# Reading substitutions in a nanobody against a single-stranded DNA-binding protein

The target is a single-stranded DNA-binding protein from Flavobacteriales. The nanobody's site spans a face of β-strands, a neighboring helix and loops toward the C-terminus.

Target sequence: MAGSINKVILVGNLGKDPELLNFENGGSILKFAIATSENYLDKEGFKKEKTEWHNIVFRSPKMIEIGQKYLKKGDKIYVEGKIRSSQWVDNNNQNRYSFEIAADSMTMLGSKHNNFQKNETQDVKDSAKDDLPF

Starting nanobody: QVQLQESGGGLVQAGGSLRLSCAASGRTISAYTMGWYRQAPGKERELVATIFTVGITNYADSVRGRFTIARDNAKNTVYLQMNSLNPEDTAVYYCNANRFSEDDPDFGSYWGQGTQVTVSS

Folding the sequences together gives this model.
Amino acid sequence: MAGSINKVILVGNLGKDPELLNFENGGSILKFAIATSENYLDKEGFKKEKTEWHNIVFRSPKMIEIGQKYLKKGDKIYVEGKIRSSQWVDNNNQNRYSFEIAADSMTMLGSKHNNFQKNETQDVKDSAKDDLPF
Amino acid sequence: QVQLQESGGGLVQAGGSLRLSCAASGRTISAYTMGWYRQAPGKERELVATIFTVGITNYADSVRGRFTIARDNAKNTVYLQMNSLNPEDTAVYYCNANRFSEDDPDFGSYWGQGTQVTVSS
């Protein structure tokens, strides 16, 4: 019997266009970050906003194809998946940790992304450099 | 595949109410994010309300507090209750069932034909 649950559900906005990563052993992933924000009152009654960034990964070929074709910076998305941790050694020989959401399903919430029947010539290339937590 | 049929549109005076229905067939709506969109003449289609599979709802700012989305899985139907209508709500209203999943290629995005709502002043 399963004694644990690993489930993540998020609604948020993409911080930049997704990035396709190809590995030497032939696998691929599509990566992007989404932002979630909360408003709250501090002890003095002032409104504050807290933004959290979440690293999302698509690993299945179908999810990669749809995400690469339709997801763009600023888009609002609903995802379901599992939290995963990663550890690696960087170019300075230091251990790094990250957490990612391995998404197994999604819903696109923008009006432009729900138009799958029309041919759209879209250049998803974005030359801007990005400092997001990927 | 899922097929969607909207109903309940019509002509109503400002301040009035309408309830739209979206009946689904082919697959159960419990597995989809269900949404209502609207398109006024000369404008792009815009999101009005969403109900996610987990039951959480989301609304466009222009309708928050006036419109309520609800789903009835037993009837395979989603509703949009529209109160305090004003002329700016005039549009064709579309139902959408939306989900993309790594494990099931039959999911996707599906639209109804739409139902006209006209709000007179």

All structures and outcomes here are computed predictions, not measurements. Numbering runs sequentially along each chain, without an antibody scheme, and residues belong to the nanobody unless marked as the target's.

In the starting model, F100 and E102 of CDR3 pair their backbones with target M106 and D104. T33 of CDR1 hydrogen-bonds to target T107, and F52 of CDR2 rests on target V11, Y78 and L109.

## 1. N98→Q

Assume N98→Q is introduced in CDR3. Is binding predicted to drop?

No, it is predicted to rise, and this variant becomes the best design so far. Both amides lie against target T107 and hydrogen-bond to the backbone of target M108, although Q98 gives up a backbone bond to target T107. The pose shifts, bringing N58 to target K76 and F107 to target K62. The longer side chain may help by reseating the nanobody.

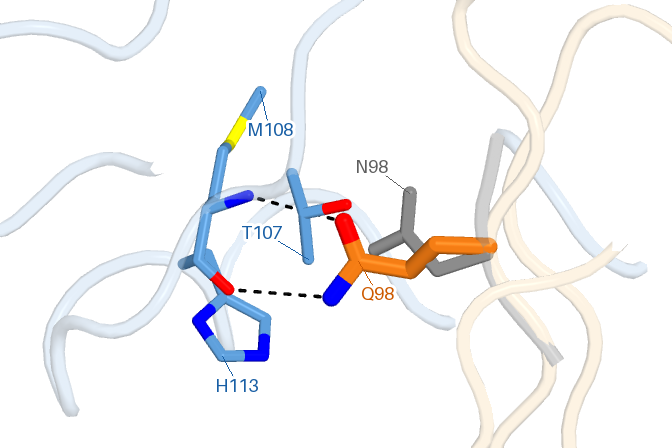
N98→Q beside target T107, M108 and H113, with the old side chain in gray overlaid on the new pose, the new one in orange and the target in blue. Each close-up shows one of several predicted models, with close polar atoms joined by dashes; only those that persist from model to model count as bonds in the text.

## 2. F107→S and S109→T

Are F107→S and S109→T in CDR3 tolerated without loss of predicted affinity?

No, predicted affinity falls, and neither is kept. F107 covers K62, M63 and I66 on the target helix, whereas serine only grazes target K62. T109 loses serine's contact with target F116. Uncovering the helix is a plausible cost, but either substitution could contribute.

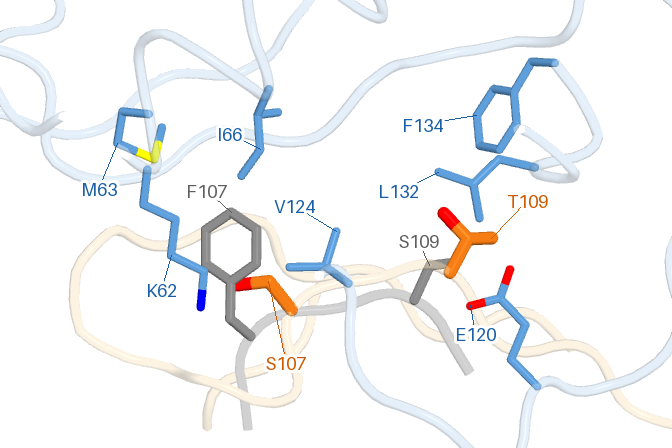
F107→S and S109→T with target K62, M63, I66 and F134.

## 3. F52→L, E102→D and G108→N

Should F52→L in CDR2, with E102→D and G108→N in CDR3, go into affinity maturation?

No; predicted binding is far weaker. The F52 ring spans target Y78, T107 and L109, while the smaller leucine holds only the tyrosine. D102 gains a hydrogen bond to target S60 but still places an acid beside target D104. Position 108 remains peripheral. The damage cannot be assigned to one substitution.

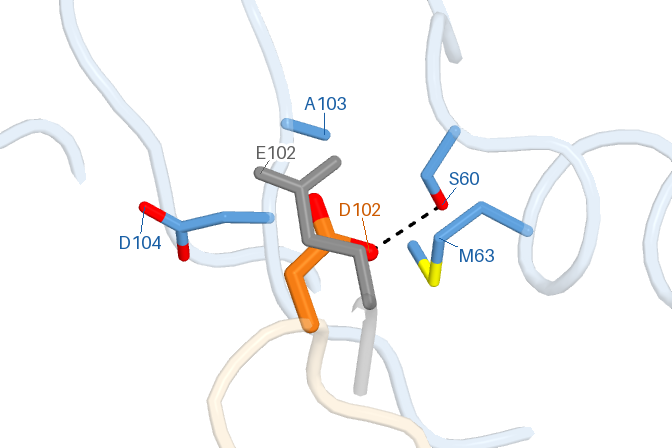
E102→D with target S60, M63 and D104.

## 4. Q98→N and E102→D

Suppose CDR3 takes Q98→N and E102→D. Is binding expected to weaken?

Yes, it is predicted to drop sharply, so both are discarded. N98 keeps glutamine's contacts, and D102 again bonds to target S60, but L47 and T50 come away from target L109. Undoing the earlier gain probably explains part of the loss. Aspartate, present in two large losses, is also suspect: its shorter chain may hold the charge awkwardly near target D104.

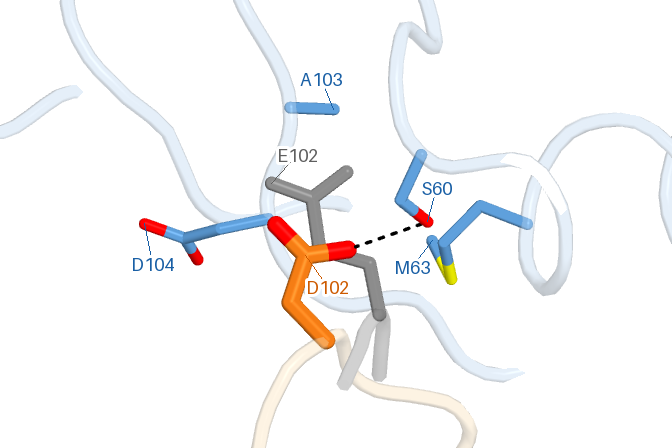
E102→D near target S60 and D104, with the old nanobody overlaid on the new pose.

## 5. S101→H and E102→Y

Can CDR3 accept S101→H and E102→Y without losing modelled affinity?

No, modelled affinity declines, and the pair is dropped. H101 lies against target D104 and S105, which serine only skims. Y102 retains the backbone pairing with target D104 and removes the like charge, while N58 loses its bond to target K76. The local contacts look favorable and do not explain the decline.

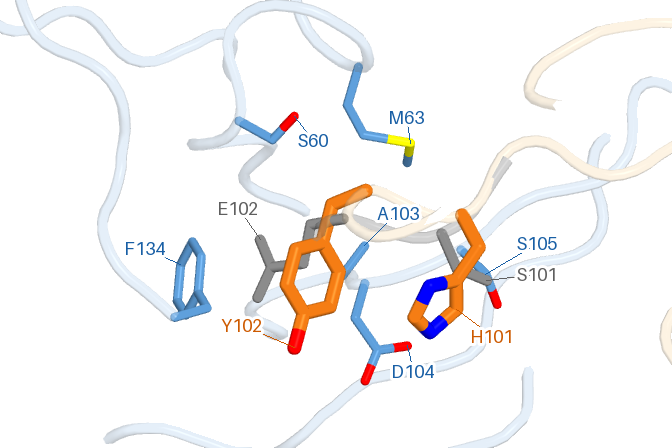
S101→H and E102→Y with target S60, D104 and S105.

## 6. G108→S and Y110→S

Do G108→S and Y110→S in CDR3 merit a place in affinity maturation?

They are optional; predicted binding is about the same, and they are not carried forward. Position 108 trades a glancing contact with target E120 for one with target F116. Neither side chain at 110 engages the target steadily, which may explain the tolerance.

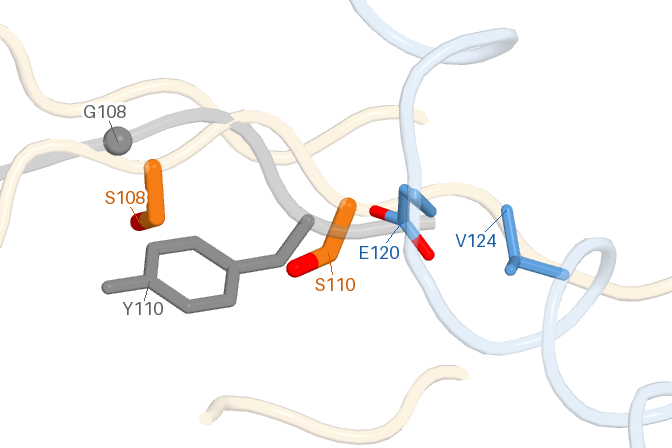
G108→S and Y110→S with target E120 and V124.

## 7. F52→Y, F100→V and Y110→V

Assume F52→Y, F100→V and Y110→V are made together. Is binding predicted to fall?

Yes, the predicted fall is large, and none is kept. F100 sits among target I66, M106, M108 and F116. Valine preserves the backbone pairing but loses target M108, and may be too short to fill this hydrophobic pocket. Y52 exchanges target T107 for target V11 and could share the blame. Position 110 still has no steady partner.

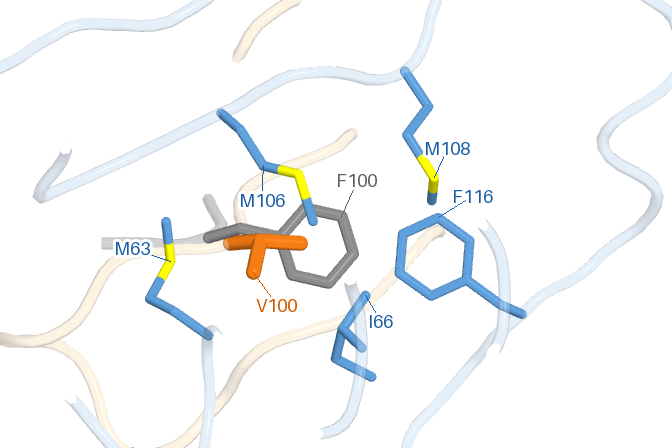
F100→V among target I66, M106, M108 and F116.

## 8. T33→S, V54→T and E102→A

Are T33→S, V54→T and E102→A, one in each CDR, tolerated?

Yes, and predicted affinity even improves, making this the best design so far. S33 keeps the hydrogen bond to target T107, and T54, like valine, only brushes target I9, Y78 and E80. A102 loses contact with target S60 but retains the backbone pairing with target D104, now without a repelling charge. Framework Y37 also gains a bond to the backbone of target M108. Charge relief with little bulk is a plausible reason, although alanine is not tested alone.

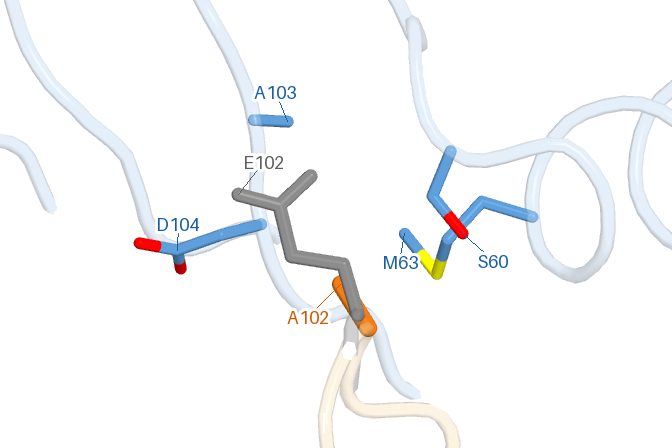
E102→A with target S60, A103 and D104.

## 9. N58→L and S101→V

Should N58→L in CDR2 and S101→V in CDR3 be taken forward?

Yes; they boost predicted binding and join the best design so far. L58 gives up the hydrogen bond to target K76 and lightly touches target V11, K76 and L109. V101 settles against target S105, which serine hardly reaches. Elsewhere, I56 meets target I9 and W111 meets target F134. Broader nonpolar contact may outweigh the lost hydrogen bonding.

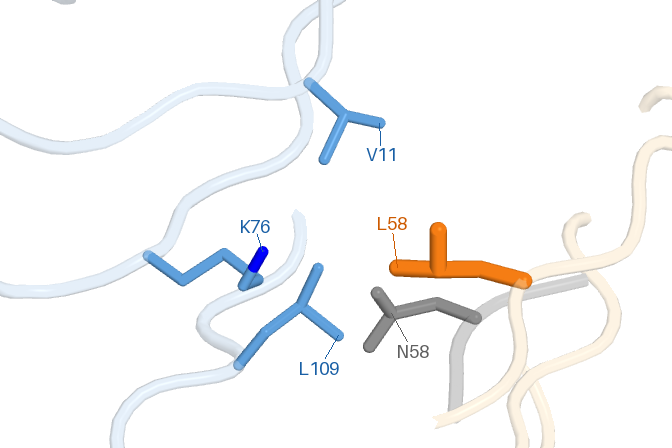
N58→L with target V11, K76 and L109.

## 10. S109→E

Suppose S109→E is introduced alone. Is binding predicted to drop?

No, it is predicted to stay about level, and serine remains. Contact with target F116 gives way to a hydrogen bond with target H113, while W111 leaves target F134. These exchanges along the target's tail may roughly cancel.

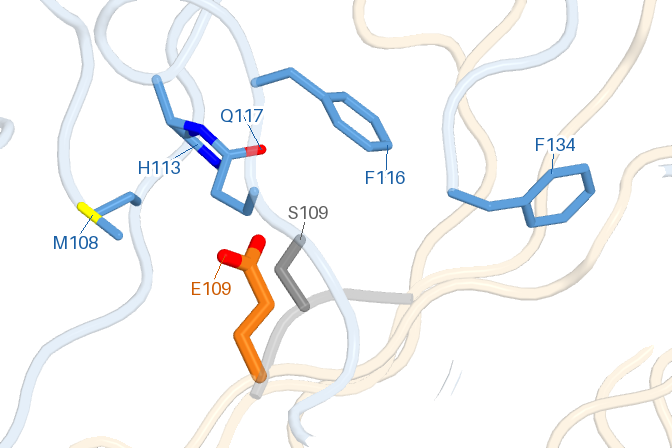
S109→E with target H113, F116 and F134.

## 11. F100→L and S109→E

Is the combination of F100→L and S109→E tolerated?

Yes, with computed affinity essentially unchanged, though it is not adopted. L100 loses target M108 but keeps the other pocket contacts and adds target K62 and M63. E109 pairs its backbone with target F116. Since S109→E alone is neutral, leucine appears to be an adequate filler, perhaps because it reaches farther than valine.

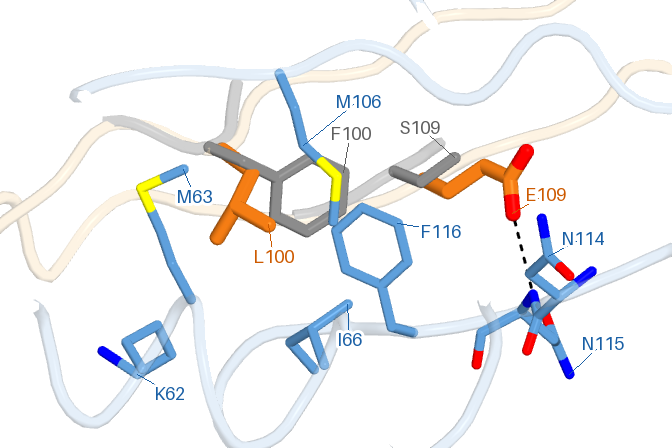
F100→L and S109→E with target K62, M63, I66, M106 and F116.

## 12. S33→F and S109→D

Should S33→F in CDR1 and S109→D in CDR3 enter affinity maturation?

No; they undermine predicted binding. F33 lies against target Y78 and T107 but cannot make serine's hydrogen bond. In the shifted pose, T54 loses a bond to target Y78, and I56 leaves target I9. D109 swaps target F116 for target H113, as glutamate does harmlessly, so bulk at 33 is the likelier cause.

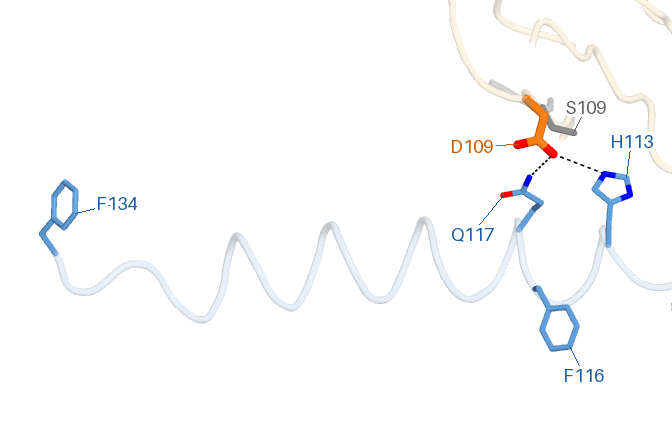
S109→D with target H113, F116 and F134.

## 13. P105→T and S109→T

Assume CDR3 receives P105→T and S109→T. Is binding expected to suffer?

No, it is expected to hold roughly steady, and the best design so far stands. Neither proline nor threonine at 105 has a lasting target contact. T109 leaves target F116 and merely skims target L132 and F134, suggesting that serine's contact is dispensable here.

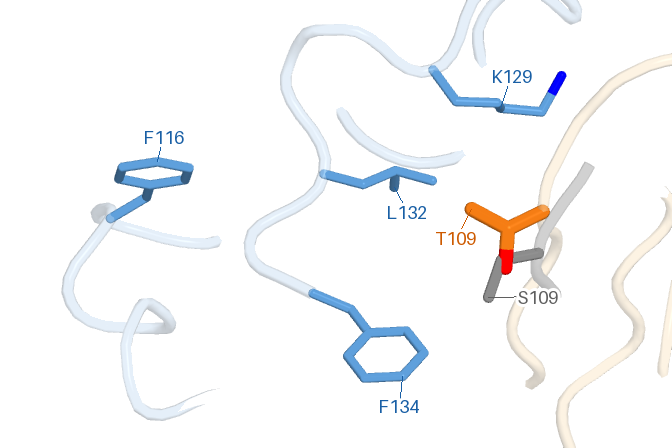
S109→T with target F116, L132 and F134.

## 14. L58→F and F107→S

Can L58→F in CDR2 and F107→S in CDR3 be made without losing predicted affinity?

Yes, predicted affinity is about the same, and neither is retained. F58 makes fuller contact with target V11 and K76 than leucine does, while S107 again surrenders the helix contacts. The added ring may compensate for the removed one, or F107 may matter less than its contacts suggest.

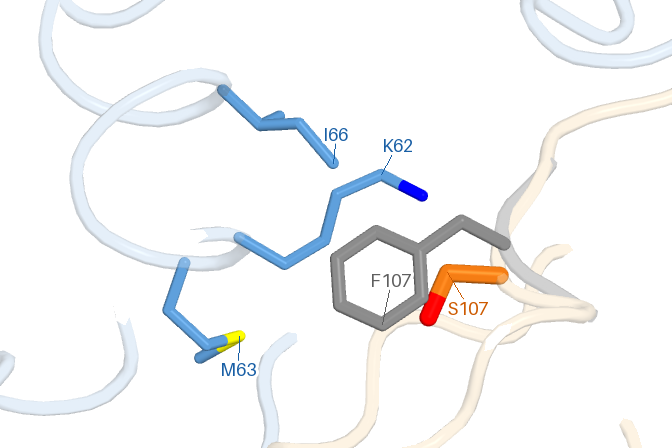
F107→S with target K62, M63 and I66.

## 15. I56→L, F100→L and S109→E

Do I56→L in CDR2, with F100→L and S109→E, belong in affinity maturation?

They are optional; modelled binding seems unaffected, and they are left out. L56 touches target I9 as isoleucine does. L100 again trades target M108 for more helix contact, and E109 pairs with the backbone of target F116. Similar hydrophobic side chains seem interchangeable here.

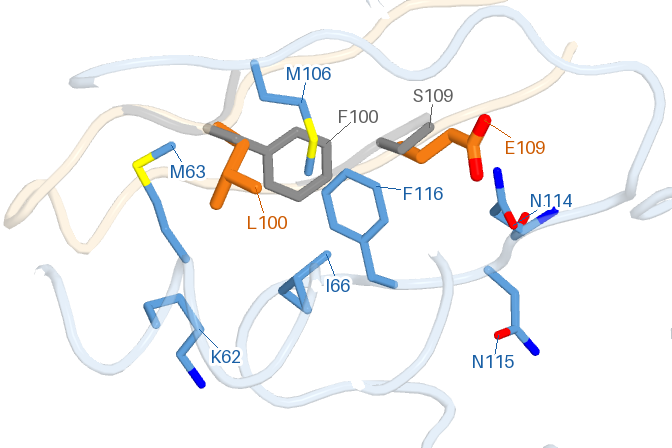
F100→L and S109→E beside target M63, I66, M106 and F116.

## What this target wants

The best design overall is variant 9, carrying T33→S, V54→T, N58→L, N98→Q, S101→V and E102→A. It is predicted to bind far better than the start, with a confidently modelled interface.

Final nanobody: QVQLQESGGGLVQAGGSLRLSCAASGRTISAYSMGWYRQAPGKERELVATIFTTGITLYADSVRGRFTIARDNAKNTVYLQMNSLNPEDTAVYYCNAQRFVADDPDFGSYWGQGTQVTVSS

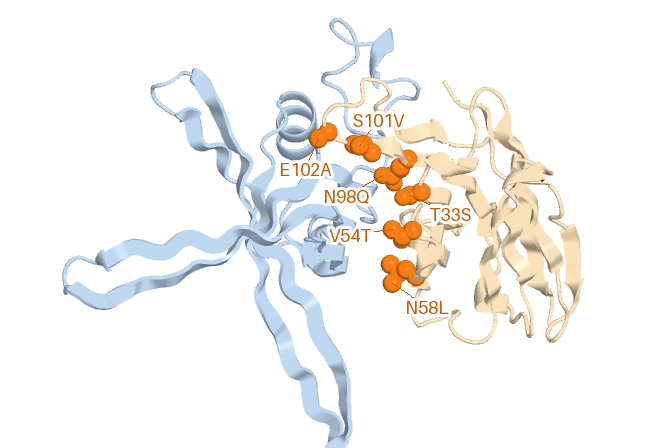
The final complex, with the target in pale blue, the nanobody in pale orange and its substituted side chains as orange spheres.

The predictions favor a CDR3 that pairs its backbone with target D104 and M106 and fills the adjacent hydrophobic pocket with phenylalanine or leucine at 100. They prefer glutamine to asparagine at 98, the only gain traced to a single substitution. Combined variants support valine at 101 and a small, uncharged residue at 102.

Across the strands, they favor a small hydroxyl side chain at 33 for target T107, phenylalanine at 52 over target Y78 and L109, and hydrophobic residues at 56 and 58. T54 bonds to target Y78 and F107 covers the helix, though their individual worth is uncertain. Positions 105, 108, 109 and 110 appear more permissive.

The predictions argue against aspartate at 102, valine at 100, a bulky ring at 33, rings at both 101 and 102, and replacing F52, although each warning rests on substitutions made in combination.